# Side-chain swaps in a minibinder against 6-carboxy-5,6,7,8-tetrahydropterin synthase

The target was the bacterial enzyme 6-carboxy-5,6,7,8-tetrahydropterin synthase, and its designed partner was a helical minibinder of 93 residues.

Target sequence: MKTSITKICTFAAAHSLPGHQGKCRELHGHTYTLEVTVKGGVHSKGPAAGMVLDFADLERLMRRAVVDRLDHSHLNEVLDVVPTVEAIAGWAFARLTAQGLQVVRVRLWESPTSYAEVTA

Starting binder: RSALERLIESFKGARARRIAREIKDFFEEVRRNPRARRFLRDDDDDDGSSAERVASIMTDAYAIGLRNAGVSDSDLRRLKSVSISYFRELISQ

This is the structural model for those sequences.
């Protein structure tokens, strides 16, 4: 049976959504919360015994693949996706999969009450 | 030339072609990662291909940007279908 683990990172970025009404058309910032759930077998031996993956390693991959590119950035300039929380979450899911992670779920919060979720 | 490459080259506008090439470049990046290839091949038959899901998620993430760059809805549907086929074949290699 496979086990899942979740790591959470935050980053701050700005965006505009030109096709929307009101203040969304103008540049504004969010603190995003990225939750990544991965699955795997639990190691029986070695330095990772008892773990699916070391949380420090998961965090490092999340930062390398997603967070470091987006943090302190203007999302419209660094991404070719239109930077809705849905599209960013899908983009993040795909990039984390490219790192060799068995990604089950990405949840991306754009505020304390609003998130998008992409599942396998 | 692949069907994906021919479709991308048929798009009018340099921006549309550049955005769509990012999708193809992503698929090649995944193929070059042995761990990613292994798990995508191993999960291929459960309740739909894992490779199919990844290709679908990636193309959907770019869909609005491509439409804004002038790609028609019919070409977006073709891009998704062709991308799924391309990626599945790429991973199977």
């Amino acid at each position: 049976m496979k086990t899942s683990i979740t790591k959470i990172c935050t980053f701050a970025a700005a965006h505009s959504l030109p096709g929307h009404q009101g203040k969304c058309r103008e540049l504004h910032g969010h603190t995003y919360t990225l939750e990544v759930t991965v699955k795997g077998g639990v190691h029986s031996k070695g330095p990772a015994a008892g773990m699916v993956l070391d949380f420090a390693d998961l965090e490092r991959l999340m930062r390398r693949a997603v967070v470091d590119r987006l943090d302190h950035s203007h999302l419209n300039e660094v991404l070719d996706v239109v930077p809705t929380v849905e599209a960013i979450a899908g983009w993040a899911f795909a990039r984390l999969t490219a790192q060799g992670l068995q990604v089950v779920r990405v949840r991306l919060w754009e505020s304390p009450t609003s998130y998008a979720e992409v599942t396998a | 030339r692949s069907a994906l490459e021919r479709l991308i080259e048929s798009f009018k506008g340099a921006r549309a072609r550049r955005i769509a090439r990012e999708i193809k470049d992503f698929f090649e990046e995944v193929r070059r990662n042995p761990r990613a290839r292994r798990f995508l091949r191993d999960d291929d038959d459960d309740d739909g291909s894992s490779a199919e899901r990844v290709a679908s998620i990636m193309t959907d993430a770019y869909a609005i940007g491509l439409r804004n760059a002038g790609v028609s809805d019919s070409d977006l549907r073709r891009l998704k279908s062709v991308s799924i086929s391309y990626f599945r074949e790429l991973i199977s290699q």

The site centred on a target helix bearing G90, W91, F93, A94, T97 and A98. Loop residues D80 to V82 lay at one end and G100 and Q102 at the other, with V118 to A120 alongside.

Each variant was compared with the reference, the best design up to that point. All complexes were modelled, so every contact and binding outcome was a prediction, not a measurement.

## F to L at position 39, L to I at position 40

In the binder's third helix, F39 rested against target Q102 and L40 against T97. The double variant was predicted to be a far weaker binder than the starting design, and it could not be placed reliably on the target. Both swaps preserved hydrophobicity, so shape probably mattered at one or both positions.

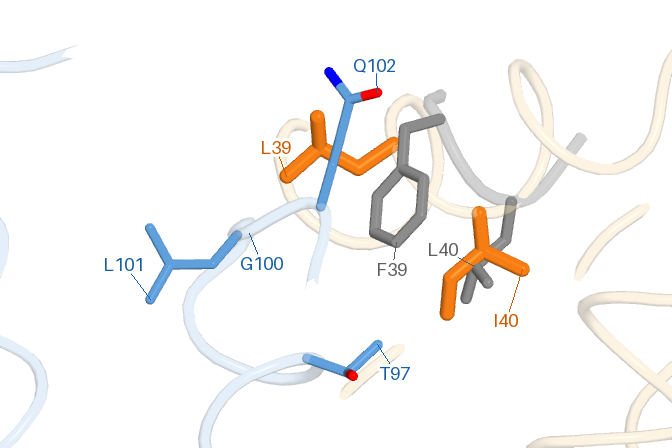
F to L at position 39 and L to I at position 40, overlaid on the reference pose near target T97 and G100 to Q102, with old side chains gray, new ones orange and target residues blue. Here and below, any dashes link polar atoms that lie close in one sampled model; the discussion ignores those that don't recur across predictions.

## E to F at position 22, R to V at position 53

Binder E22 sat near the like-charged target D80, while R53 leaned on target A120. The computed verdict was greatly reduced binding. No dependable complex emerged, and any relief of charge repulsion was apparently outweighed.

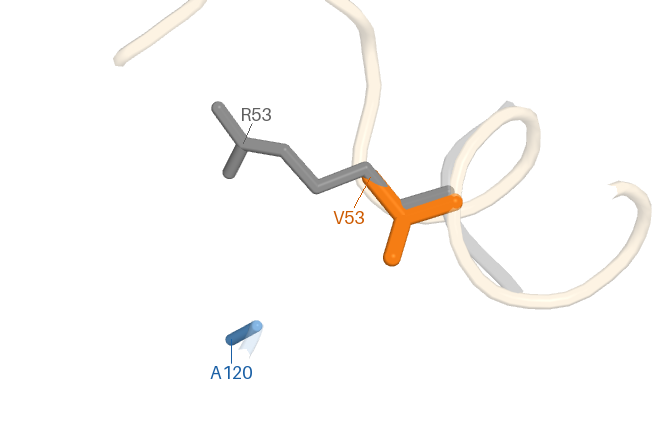
R to V at position 53, overlaid on the reference pose beside target A120.

## D to E at position 43, Y to L at position 62

The binder's loop residue D43 grazed target K39, and Y62, in the fourth helix, lay against target D80, V81 and W91. Predicted affinity fell sharply, leaving the binding geometry uncertain. Loss of the broad aromatic ring was a plausible cause, although the swaps were not separated.

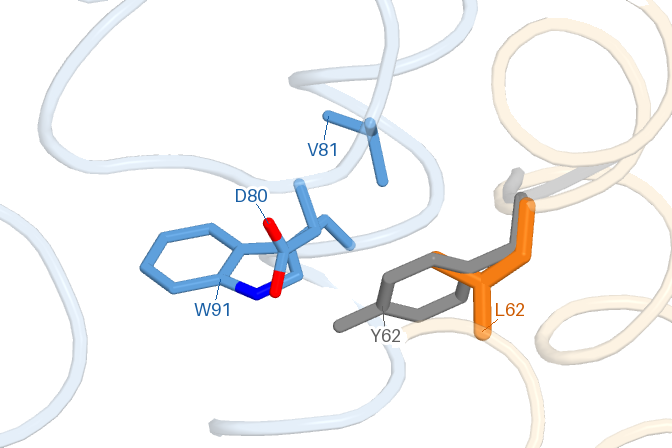
Y to L at position 62, overlaid on the reference pose near target D80, V81 and W91.

## A to G at position 61

Binder A61 made light contact with target V81, A87, G90 and W91. The variant was modelled as a much weaker binder, with no settled placement. Glycine removes a methyl group and loosens helices, and either effect could have been responsible.

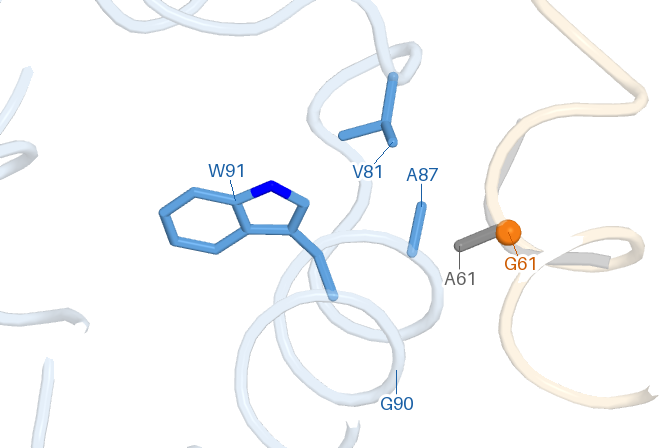
A to G at position 61, overlaid on the reference pose among target V81, A87, G90 and W91.

## Y to P at position 62

This swap replaced the binder ring that spanned target D80, V81 and W91. The prediction was a large loss of binding, without a trustworthy arrangement of the chains. Proline lacks both the aromatic surface and a backbone hydrogen-bond donor, so it may have disturbed packing and helix together.

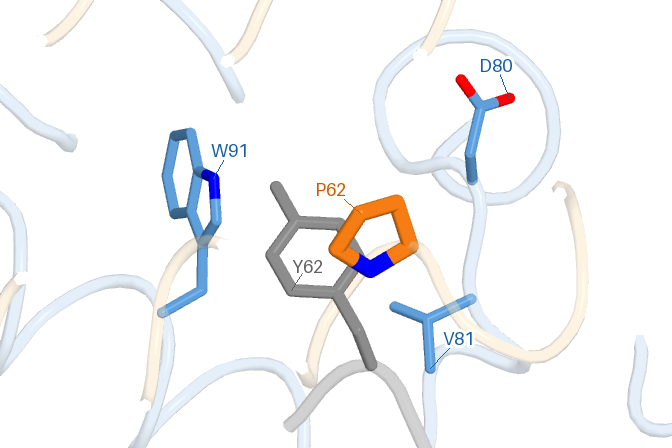
Y to P at position 62, with target D80, V81 and W91.

## R to N at position 53, N to Q at position 68

On the binder's fourth helix, R53 met target A120 and N68 brushed target V82. Expected affinity dropped steeply, and the binder's position became unclear. Asparagine may have been too short to replace arginine's packing, but the second swap could also have contributed.

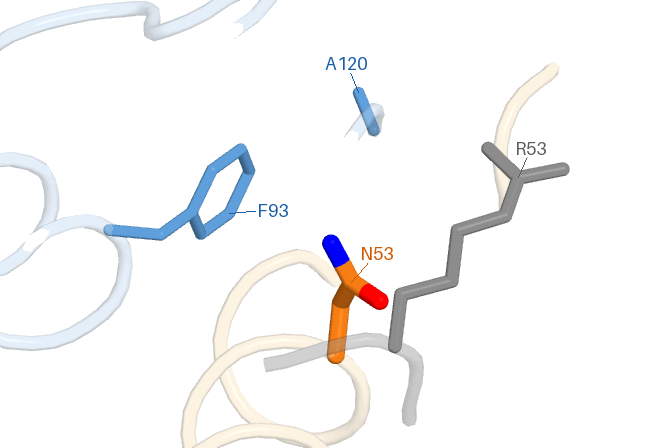
R to N at position 53, with target F93 and A120.

## M to Q at position 58

Binder M58 lay against A94 on the target helix. The variant was predicted to bind far more weakly and yielded no reliable complex. Glutamine is close to methionine in size, which suggested that its polar amide was unwelcome on this nonpolar surface.

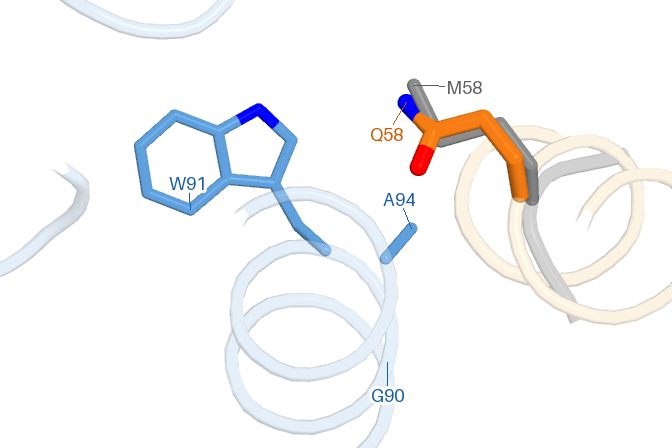
M to Q at position 58, with target G90, W91 and A94.

## L to S at position 40

Binder L40, which contacted target T97, was now changed alone. The modelled verdict was much poorer binding, with the docking unresolved. Serine probably lacked the nonpolar bulk to cover the threonine or support the binder's own fold.

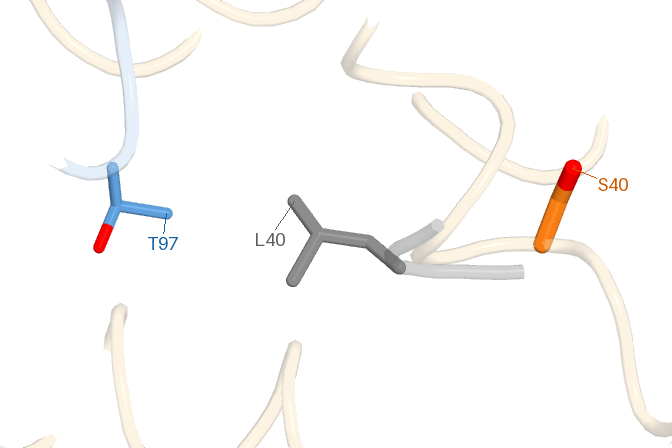
L to S at position 40, overlaid on the reference pose beside target T97.

## F to T at position 26, F to I at position 39

F26, in the binder's second helix, covered target A94 and A98, while F39 met target Q102. Computed affinity was greatly reduced, and no new contacts could be assigned with confidence. Smaller, branched side chains may have fitted poorly in place of one or both rings.

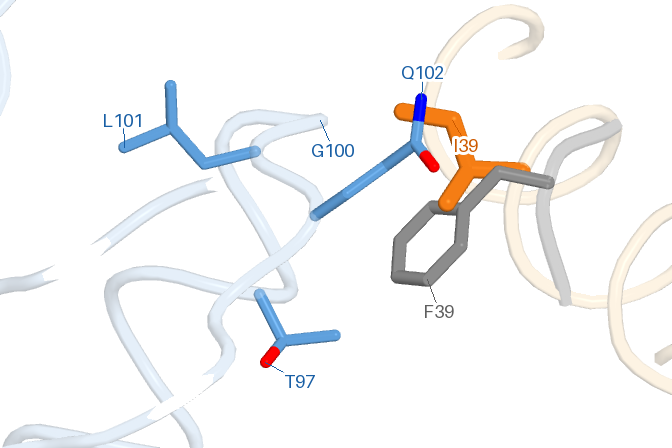
F to I at position 39, overlaid on the reference pose near target T97 and G100 to Q102.

## R to Q at position 35

R35, in the binder's third helix, rested on target G100. The variant was predicted to be a stronger binder and replaced the starting design as the reference. Q35 touched the same glycine, so the contacts did not explain the gain.

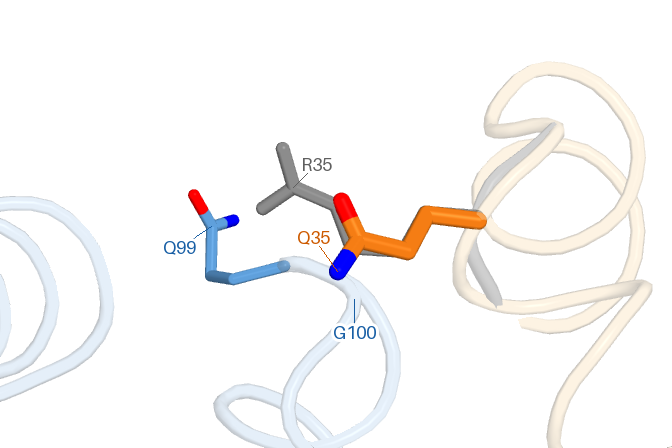
R to Q at position 35, with target Q99 and G100.

## M to I at position 58, G to A at position 65

Binder M58 contacted target A94, whereas G65 only skimmed target D80 and V82. The computed verdict was greatly improved binding, and both swaps entered the reference.

I58 kept the contact with A94, A65 settled against target V81, and binder D43 gained a salt bridge to target K39. Isoleucine preserved the nonpolar character that glutamine had removed, while alanine added a methyl group and may have steadied the helix. The credit could not be divided between them.

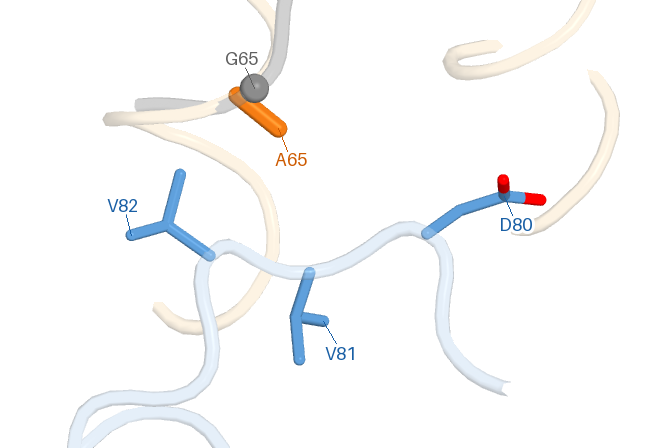
G to A at position 65, with target D80, V81 and V82.

## N to Q at position 33, R to L at position 53

The binder's loop residue N33 hydrogen-bonded to the backbone of target A98, and R53 lay on target A120. Predicted affinity fell far below that of the reference, with no credible placement. A longer amide might have misaligned the hydrogen bond, though losing arginine was also a possible cause.

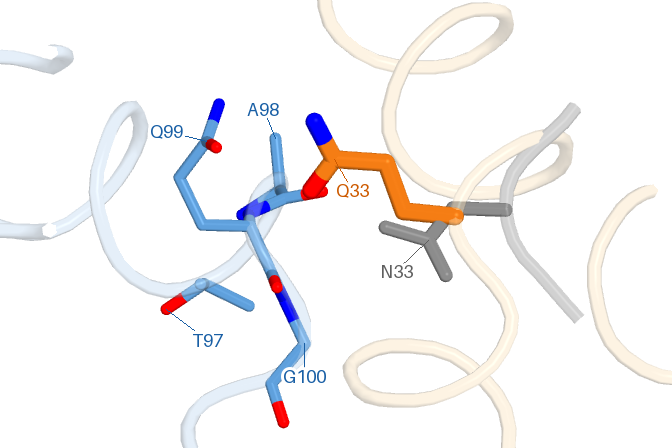
N to Q at position 33, overlaid on the reference pose near target T97 to G100.

## F to Q at position 39, I to S at position 57

Binder F39 touched target Q102, and I57 nestled among target G90, F93 and V118. The variant was expected to be a far weaker binder, and its interface was undefined. Serine probably left that hydrophobic patch poorly filled, although its effect was not isolated.

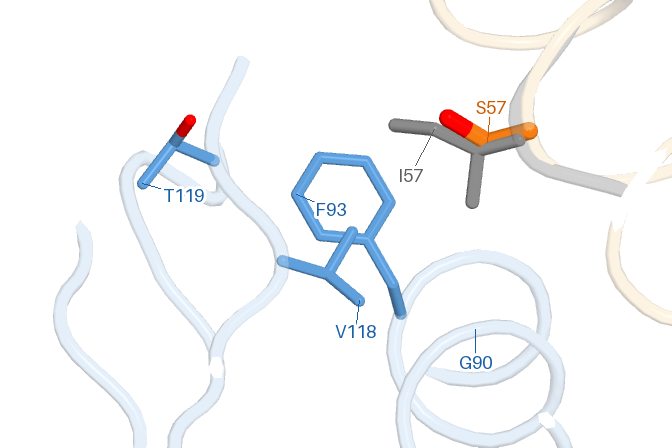
I to S at position 57, overlaid on the reference pose among target G90, F93, V118 and T119.

## F to R at position 39, A to G at position 65

In the reference, F39 met target Q102 and A65 met target V81. The prediction was essentially unchanged binding, and neither swap was kept.

R39 retained the Q102 contact and hydrogen-bonded to the backbone of target G100, so a ring was evidently dispensable here. G65 made only glancing contact with target V82. Either both swaps were nearly neutral, or a gain from one offset a loss from the other.

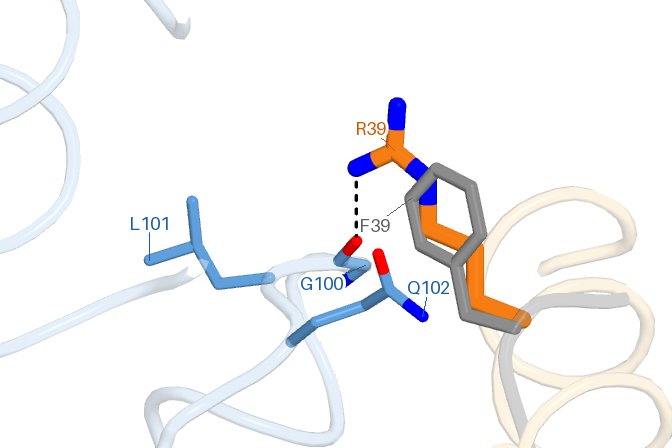
F to R at position 39, with target G100, L101 and Q102.

## I to N at position 57

This swap alone altered the binder side chain facing target G90, F93 and V118. Modelled affinity was sharply reduced, and no convincing complex remained. Together with the serine variant, this suggested that the patch required a nonpolar partner.

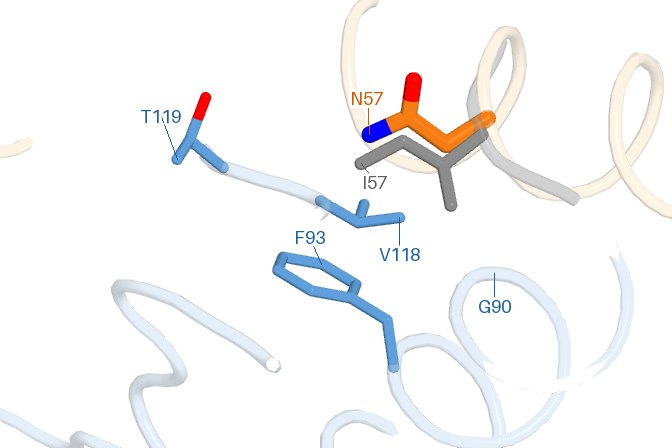
I to N at position 57, overlaid on the reference pose among target G90, F93, V118 and T119.

## V to A at position 30, S to A at position 49

Binder V30 touched target A98, while S49, in a binder loop, had no consistent target contact. The variant was predicted to bind more strongly and became the reference.

A30 still reached A98, and A49 now lay against target F93 and A120. Binder Q35, A36 and D47 picked up contacts with target G100, A98 and K39, respectively. Salt bridges from binder E29 to target R95 and from binder D43 to target K39 disappeared. Closer packing may have outweighed their loss, but neither swap was tested alone.

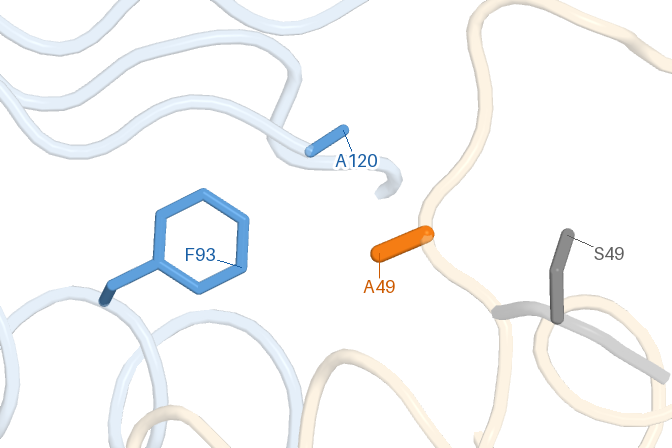
S to A at position 49, with the old binder overlaid on the new pose beside target F93 and A120.

## I to V at position 64

Binder I64 rested against target V82. The computed verdict was about the same binding, so the reference kept isoleucine. V64 held the same contact, suggesting that the extra carbon contributed little.

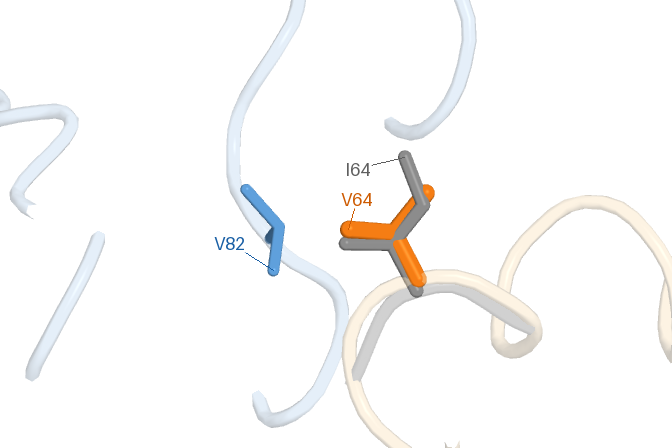
I to V at position 64, with target V82.

## What the predictions favored

The best design carried Q35, I58, A65, A30 and A49. Its interface was modelled with confidence, and it was predicted to bind far better than the starting design.

Final binder: RSALERLIESFKGARARRIAREIKDFFEEARRNPQARRFLRDDDDDDGASAERVASIITDAYAIALRNAGVSDSDLRRLKSVSISYFRELISQ

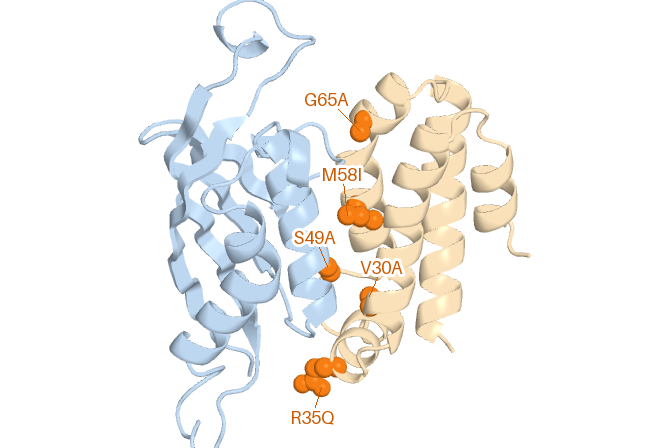
The whole final complex, with the target pale blue, the binder pale orange and side chains that differ from the start as orange spheres.

The predictions favored a largely nonpolar face on the binder's fourth helix. I57 covered target G90, F93 and V118, I58 met W91 and A94, the small A61 fitted against the target helix, and aromatic Y62 spanned target D80, V81 and W91. On the third helix, leucine was preferred at position 40, against target T97, and glutamine over arginine at 35. Alanines at binder positions 30, 49 and 65 belonged to favorable pairs of swaps.

Binder F26, N33 and R53 appeared worth preserving, the last two making hydrogen bonds to the backbone of target A98 and T119, although each was changed only alongside another residue. Position 64 accepted valine, and position 39 accepted arginine in one pairing. The changes most clearly disfavored were polar side chains at positions 40, 57 and 58, glycine at 61 and proline at 62.